The target is a response regulator from Nostoc.

Target sequence (residues cited without a prefix): MPIPNTSTLEGLRVLVVDDDLDSCTWMTCLLEFYGIEVHSTFTVHQALATFVELRPDLVLSDIAMPGEDGYSLLRQIRQIEDRLDKSTPVIAVTGLGKLEARFSKLQARFDQWLLKPVDIDELIRAIAHLTGRSILISELTSSY

Starting antibody Fv (heavy chain H: and light chain L:, each numbered sequentially): VH: QVQLQESGPGLVKPSETLSLTCTVSGFSIDGYPWHWVRQAPGKGLEWLGVIMGGRKTKFNTPFTSRLTISVDTSKNQFSLKLSSVTAADTAVYYCARRSGTIVSHWGQGTLVTVSS VL: EIVLTQSPDFQSVTPKEKVTITCRASQSVSYYLHWYQQKPDQSPKLLIKHASTLASGIPSRFSGSGSGTDFTLTINSLEAEDAATYYCQQLQFMRMTFGQGTKLEIK

Modelled complex:
């Protein structure tokens, strides 16, 4: 009989924030293979409205978006959570490959920072770790 | 700009394997989800399955034992194999690209007839 | 599996009249319900996305409404070119399903 915490990420609710529809489509399809309920949004404003209504288990956010960016999103989530006594994990997913002094301080405020192109195993491990879930080695693409 | 084109034999004998290829232009197939849908003559649209990342698949339940979907990234193609076909598998077969939850692009469709 | 049931299966309609087609989902799909038009020997064409948003290039006589489990496609003032088969579609957890289709003919 399997131990409940050795199951997959099934039933997690994840908010994806990225202004690119193809990126959201890719991420949604990928996470749904793990049984994750995915909600995609395309702006910080839309993401905040959905965050309050959905109360996701985790947020995946691109940094570079038109208008407000992923740093603005993180800041506003933390402001909401100060009033709710909650701490939702926020993972940054970004094409910014270099650490600049400005980014190193902001990077530390995210629960995890992942570079595009996203390493699937790194992403899945990060989600499992931040949500208190276990993941089977057979569910990782690099396992053998 | 994105275009999908089905190719393969139009006639397949019963009990044999139906094999189709979708060639994609204007978009790299690598990593992205790709779908197959079919339509029997005079009938509705029926989803067959999806492949993502060249290795992760999900199939419509009736087809799980007979259906294979694969990807060839070097040719920017994905393929369908349906084994042990019968007359019930006669249909127009479409390859399809999703965007969000919609089908954003369809191939033109190719009729495959299963007949002795 | 989510089943989509359309009504009616078939309808013969006089030009310039209003047509209503319904789609019922076996469980909630929120607003992620989409409508397609298919003419003979053609691939399906997107009409309405997310229950109510017209796709690009679609005439304003088409409209959609609904959420959850009950959805409606409306054609105000039917034109001859609207004779086709109409499908609703949803996609959750990578599983795509279609309604059985509604065929419209012109009287």
């Amino acid at each position: 009989m399997p131990i409940p915490n050795t199951s997959t990420l099934e039933g997690l609710r994840v908010l994806v924030v990225d202004d690119d529809l193809d990126s959201c489509t890719w991420m949604t399809c990928l996470l749904e293979f793990y049984g994750i309920e995915v909600h995609s949004t395309f702006t910080v404003h839309q993401a905040l409205a959905t965050f309050v209504e959905l109360r996701p288990d985790l947020v995946l956010s691109d940094i570079a978006m038109p208008g407000e960016d992923g740093y603005s999103l993180l800041r506003q989530i933390r402001q909401i959570e100060d009033r709710l006594d909650k701490s939702t994990p926020v993972i940054a997913v970004t094409g910014l490959g270099k650490l600049e002094a400005r980014f190193s301080k902001l990077q530390a405020r995210f629960d995890q920072w992942l570079l595009k192109p996203v390493d699937i195993d790194e992403l899945i491990r990060a989600i499992a770790h931040l949500t208190g879930r276990s993941i089977l080695i057979s569910e990782l693409t690099s396992s053998y | 700009q994105v275009q999908l084109q089905e190719s393969g034999p139009g006639l397949v004998k019963p009990s044999e394997t139906l094999s189709l290829t979708c060639t994609v232009s204007g978009f790299s197939i690598d990593g992205y989800p790709w779908h197959w849908v079919r339509q029997a003559p005079g009938k509705g649209l029926e989803w067959l399955g999806v492949i993502m990342g060249g290795r992760k698949t999900k199939f419509n339940t009736p087809f799980t034992s007979r259906l294979t979907i694969s990807v060839d990234t070097s040719k920017n193609q994905f393929s369908l194999k349906l084994s042990s076909v019968t007359a019930a598998d006669t249909a127009v077969y479409y390859c399809a690209r999703r965007s969000g939850t919609i089908v954003s692009h369809w191939g033109q469709g190719t009729l495959v007839t299963v007949s002795s | 599996e989510i089943v989509l049931t359309q009504s009616p299966d078939f309808q013969s309609v006089t030009p310039k009249e209003k047509v209503t087609i319904t789609c019922r989902a076996s469980q909630s799909v929120s607003y992620y319900l989409h409508w397609y038009q298919q003419k003979p020997d053609q691939s399906p064409k997107l009409l309405i996305k997310h229950a109510s948003t017209l796709a690009s290039g679609i005439p304003s006589r088409f409209s959609g409404s609904g959420s959850g489990t009950d959805f409606t496609l409306t054609i105000n003032s039917l034109e001859a070119e609207d004779a086709a088969t109409y499908y609703c579609q949803q996609l959750q957890f990578m599983r795509m399903t279609f309604g059985q289709g509604t065929k419209l003919e012109i009287k």

All structures and binding effects described here come from computation, not experiment.

## Candidate 1: H:p.Thr101Arg

H:Thr101, in CDR-H3, has no steady contact with the target. With arginine in its place, predicted binding is much stronger, and the edit is carried forward. H:Arg101 forms a salt bridge with Glu32 and a hydrogen bond to the Val38 backbone. H:Arg98 also pairs with Glu32, and L:Tyr32 gains a hydrogen bond to His39. The long, positive side chain probably reaches partners that threonine cannot.

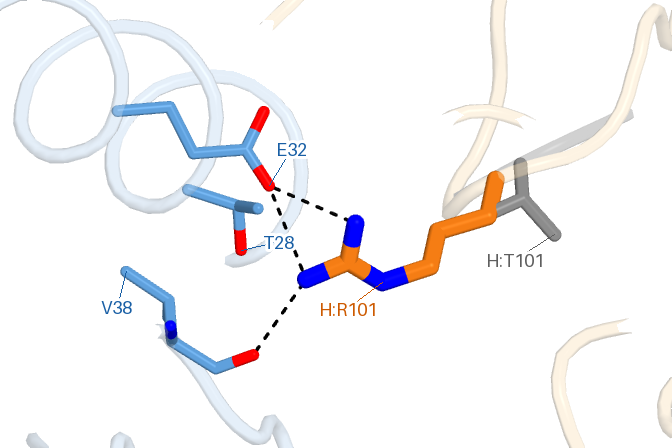
H:p.Thr101Arg, with the old side chain gray, the new one orange, and target Thr28, Glu32 and Val38 blue. Each close-up shows one of several predicted models, with close polar atoms joined by dashes; only those that persist from model to model count as bonds in the text.

## Candidate 2: H:p.Ile102Val

This edit shortens neighboring H:Ile102, which makes no lasting target contact. The candidate scores level with the best design so far and is not kept. Valine likewise stays clear of the target, and the H:Arg98 salt bridge disappears at no evident cost.

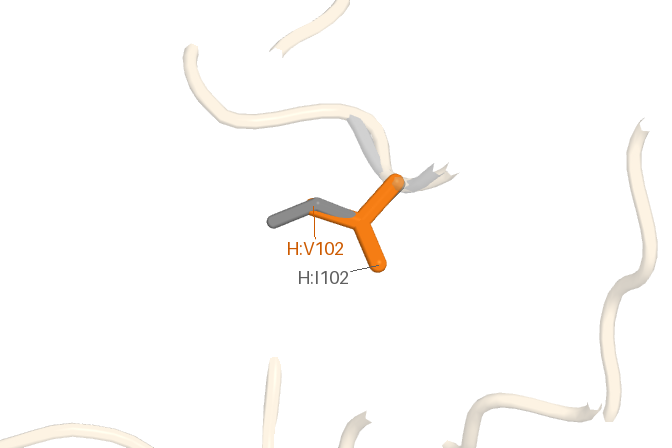
H:p.Ile102Val, with no target residue near enough to draw.

## Candidate 3: H:p.Gly100Glu

H:Gly100 in CDR-H3 hydrogen-bonds to Thr25 through its backbone. Predicted binding is essentially unchanged with glutamate, so glycine stays. H:Glu100 keeps the bond and lies against Leu21 and Phe42, while H:Arg98 meets Cys29. The cost of placing a charge beside hydrophobic residues may cancel the added packing.

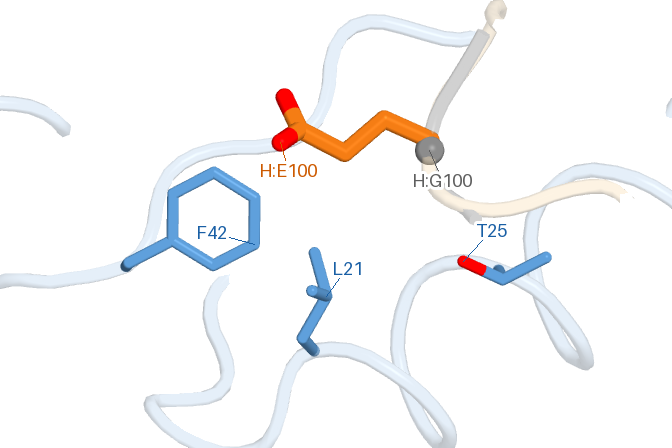
H:p.Gly100Glu beside target Leu21, Thr25 and Phe42.

## Candidate 4: H:p.Pro33Ala

H:Pro33 in CDR-H1 rests against Cys29 on a target helix. The alanine candidate scores far below the best design so far. Alanine still touches Cys29, as H:Arg98 now does, while L:Phe93 loses its packing against Glu32. These small changes hardly explain the drop; proline's rigid ring may help shape the loop.

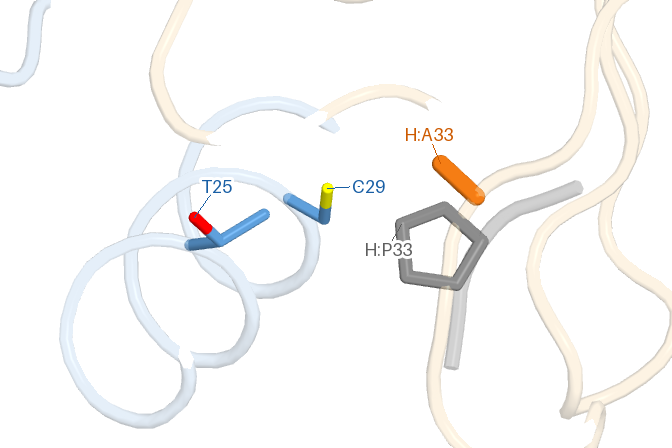
H:p.Pro33Ala beside target Thr25 and Cys29.

## Candidate 5: H:p.Met52Arg

H:Met52 in CDR-H2 sits among Trp26, Cys29, Leu30 and Phe33. Arginine comes out far behind in the prediction and is dropped. No reliable bound structure emerges, plausibly because this hydrophobic patch offers nothing to compensate a buried charge.

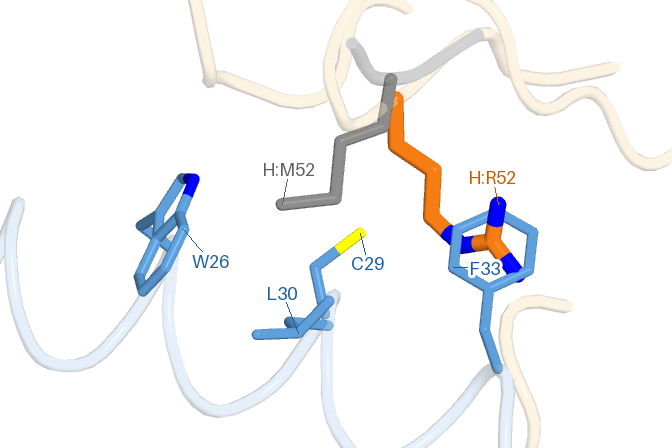
H:p.Met52Arg, overlaid on the earlier design's pose, with target Trp26, Cys29, Leu30 and Phe33.

## Candidate 6: H:p.Gly31His

The backbone of H:Gly31 in CDR-H1 hydrogen-bonds to Trp26. Histidine leaves predicted binding about the same and is not adopted. It retains the bond and leans on Trp26, while H:Tyr32 gains a hydrogen bond to Asp22 and H:Pro33 contacts Thr25. The H:Arg98 salt bridge is lost. More contacts evidently need not mean a better design.

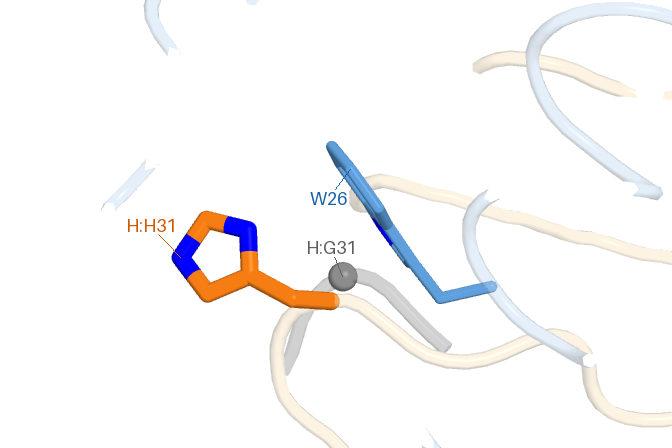
H:p.Gly31His beside target Trp26.

## Candidate 7: H:p.Gly100Lys

Lysine replaces H:Gly100, whose only contact is the backbone bond to Thr25. Predicted binding is much weaker, and the binder cannot be placed with confidence. Since glutamate is tolerated, size alone is an unlikely cause; another positive charge in this arginine-rich loop may be unfavorable.

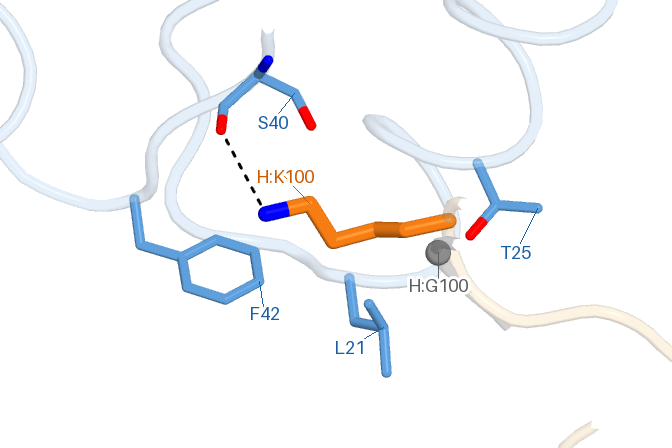
H:p.Gly100Lys with target Leu21, Thr25, Ser40 and Phe42.

## Candidate 8: H:p.Arg98Lys

H:Arg98 in CDR-H3 lies against Thr25 and forms a salt bridge with Glu32. Lysine scores far below the best design so far, and its contacts are uncertain. Positive charge alone appears insufficient, suggesting a role for arginine's reach or its flat guanidinium group.

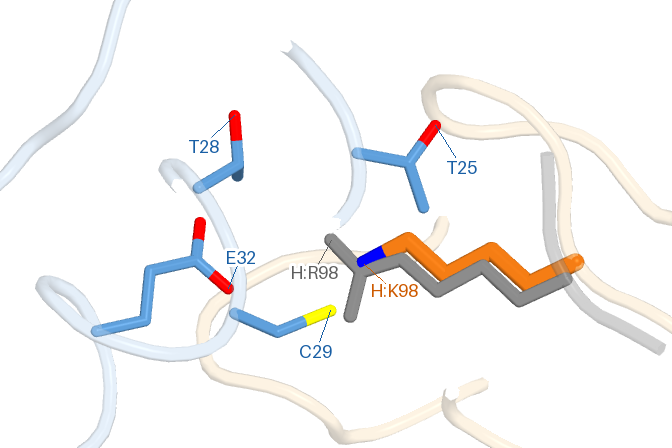
H:p.Arg98Lys with target Thr25, Thr28, Cys29 and Glu32.

## Candidate 9: L:p.Met94Tyr

L:Met94 in CDR-L3 touches Cys29 and Phe33, and its backbone hydrogen-bonds to Glu32. Tyrosine comes out ahead in the prediction and is carried forward. It preserves the bond and packs against Glu32 and Phe33, while H:Val50 meets Phe33 and H:Arg98 meets Cys29. Hydrogen bonds from L:Tyr32 to His39 and from L:Phe93 to Glu32 are lost. A snugger fit around Phe33, helped by the aromatic ring, probably outweighs them.

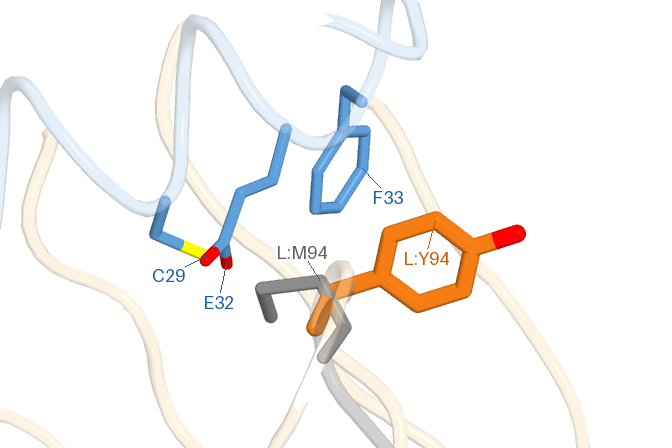
L:p.Met94Tyr beside target Cys29, Glu32 and Phe33.

## Candidate 10: H:p.Arg98Glu

This edit reverses the charge of H:Arg98, which now contacts Thr25, Cys29 and Glu32. Predicted binding is weaker, so arginine stays. Glutamate only grazes Thr25 and the binder shifts, perhaps repelled by Glu32. Among the rearranged contacts, H:Ser99 gains a hydrogen bond to the Asp22 backbone, while H:Gly31 loses its bond to Trp26 and H:Val50 leaves Phe33.

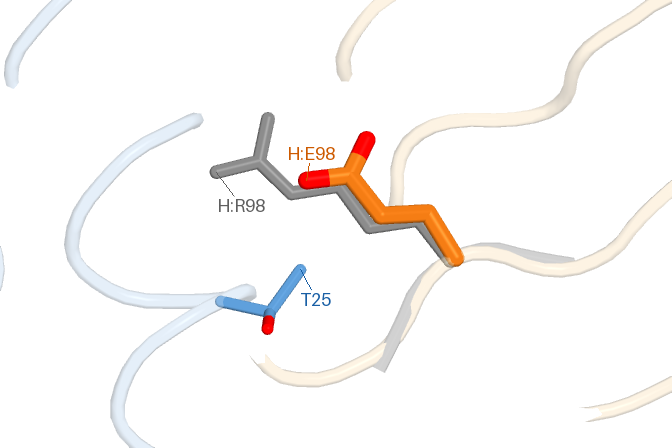
H:p.Arg98Glu near target Thr25, with the old binder overlaid on the new pose.

## Candidate 11: H:p.Ser99Phe

H:Ser99 in CDR-H3 lightly brushes Leu21 and Thr25. The phenylalanine candidate falls far behind in the prediction and yields no dependable pose. A lightly touching residue need not have room beside it, and the ring may crowd the target helix.

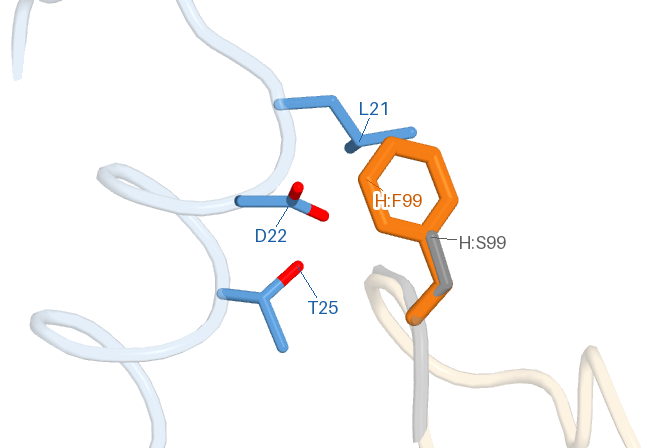
H:p.Ser99Phe, overlaid on the earlier design's pose, with target Leu21, Asp22 and Thr25.

## Candidate 12: H:p.Arg98Phe

An aromatic ring replaces the H:Arg98 side chain that spans Thr25, Cys29 and Glu32. The candidate scores far below the best design so far. Phenylalanine makes only marginal contact with Thr25, while L:Phe93 regains its bond to Glu32 but leaves Ile36. The rigid, uncharged ring apparently reproduces neither arginine's packing nor its polar contacts.

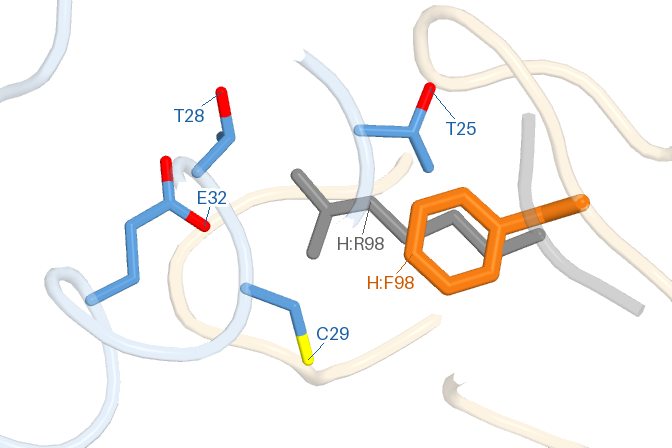
H:p.Arg98Phe with target Thr25, Thr28, Cys29 and Glu32.

## Candidate 13: H:p.Gly100Val

H:Gly100, bonded through its backbone to Thr25, receives a branched side chain. Predicted binding is weaker, and glycine remains. Valine keeps the bond and touches Phe42, and H:Tyr32 and H:Pro33 add contacts with Thr25, so the contacts do not explain the loss. Branching next to the backbone may strain a turn that accommodates glycine or glutamate.

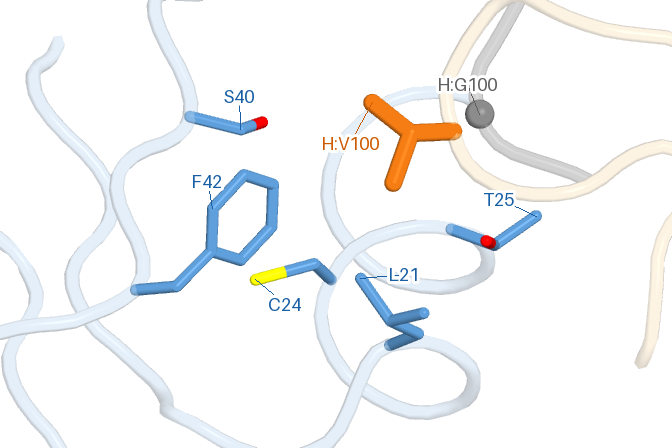
H:p.Gly100Val with target Leu21, Cys24, Thr25, Ser40 and Phe42.

## Candidate 14: H:p.Lys58Ile

H:Lys58 in CDR-H2 lies against Phe33. With isoleucine, predicted binding is much weaker and the bound arrangement is uncertain. Although isoleucine is more hydrophobic, it may lack the reach or the polar tip that this position needs.

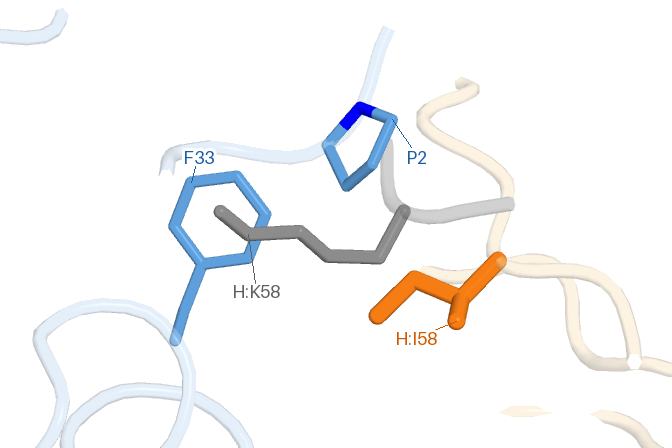
H:p.Lys58Ile with target Pro2 and Phe33.

## Candidate 15: H:p.Lys56Leu

H:Lys56, in the same loop, contacts Phe33 and Tyr34. Leucine scores above the best design so far and is carried forward. It nestles among Ile3, Phe33 and Thr141. H:Arg55 and H:Thr57 gain backbone-to-backbone hydrogen bonds with Met1, and H:Pro33 reaches Trp26. A nonpolar side chain probably suits this largely hydrophobic spot and helps the target's N-terminus settle alongside the loop.

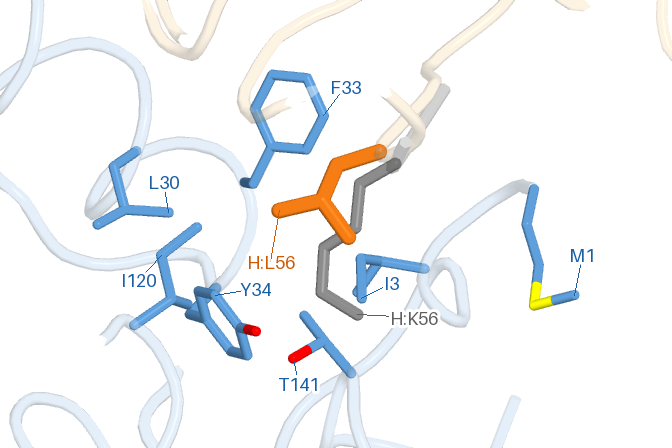
H:p.Lys56Leu with target Met1, Ile3, Leu30, Phe33, Tyr34, Ile120 and Thr141.

## Candidate 16: H:p.Arg98Lys

With L:Tyr94 and H:Leu56 in place, H:Arg98 still contacts Thr25, Cys29 and Glu32. Lysine again comes out far behind in the prediction. It retains only the Thr25 contact. Because candidates 2 and 6 lose the salt bridge without penalty, arginine's shape and packing probably matter beyond that bond.

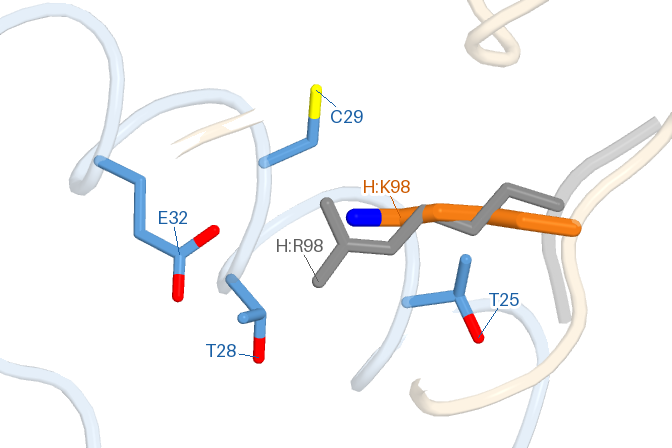
H:p.Arg98Lys beside target Thr25, Thr28, Cys29 and Glu32.

## Candidate 17: H:p.Tyr32Asn

H:Tyr32 in CDR-H1 rests on Asp22 and Thr25. Asparagine scores about even with the best design so far and is not kept. It only skims Asp22, Thr25 and Trp26. The backbone bond to Trp26 passes from H:Gly31 to H:Asp30, and H:Pro33 trades Trp26 for Thr25, suggesting that the loop adjusts to the missing ring.

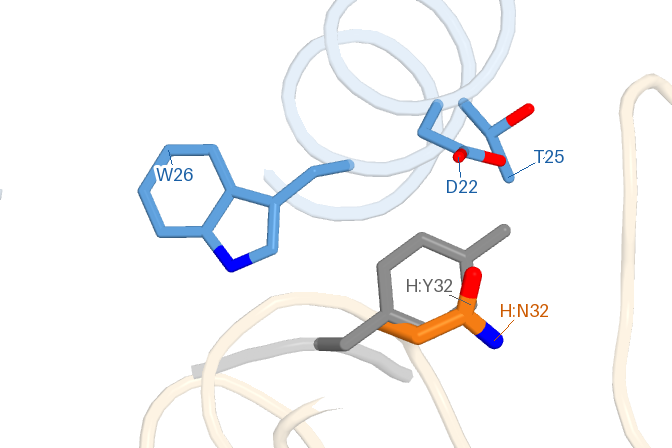
H:p.Tyr32Asn beside target Asp22, Thr25 and Trp26.

## The resulting design

The best design overall is candidate 15, carrying H:p.Lys56Leu + H:p.Thr101Arg + L:p.Met94Tyr. Its predicted binding is much stronger than that of the starting design, and its interface is modelled with confidence.

Final sequence: VH: QVQLQESGPGLVKPSETLSLTCTVSGFSIDGYPWHWVRQAPGKGLEWLGVIMGGRLTKFNTPFTSRLTISVDTSKNQFSLKLSSVTAADTAVYYCARRSGRIVSHWGQGTLVTVSS VL: EIVLTQSPDFQSVTPKEKVTITCRASQSVSYYLHWYQQKPDQSPKLLIKHASTLASGIPSRFSGSGSGTDFTLTINSLEAEDAATYYCQQLQFYRMTFGQGTKLEIK

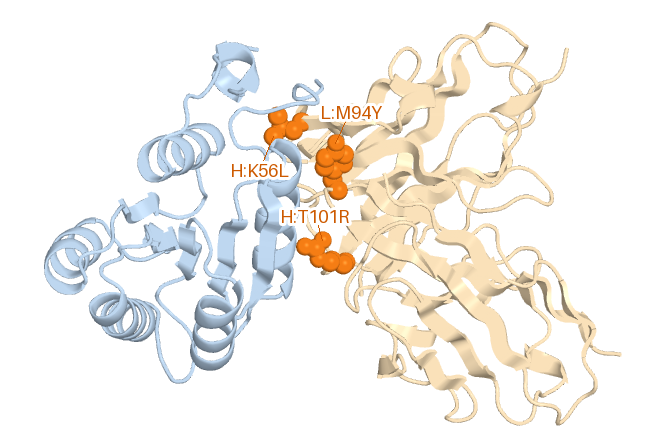
The whole final complex, with the target pale blue, the binder pale orange and the side chains that differ from the start as orange spheres.

## What the target wants from a binder

The predictions favor a binder that covers the helical face from Asp22 to Phe33, matching acidic residues with arginine and hydrophobic ones with close packing. H:Arg98 and H:Arg101 engage Glu32, and no tested substitute matches arginine at H:98. Around Phe33, the preferred side chains are nonpolar H:Met52 and H:Leu56, aromatic L:Tyr94, and long H:Lys58, which also hydrogen-bonds to the Ile3 and Pro4 backbone in the final model. Rigid H:Pro33 is favored beside Cys29. H:Arg97 pairs with Asp22 and L:Phe93 covers Glu32 and Gly35 to Glu37, though neither is tested by an edit.

The predictions argue against arginine at H:52, a bulky ring at H:99, and lysine or valine at H:100, where glycine suffices. Shortening H:Lys58 to isoleucine or relaxing H:Pro33 to alanine is also costly. The edits tried at H:31, H:32 and H:102 make little difference, so these positions appear more forgiving.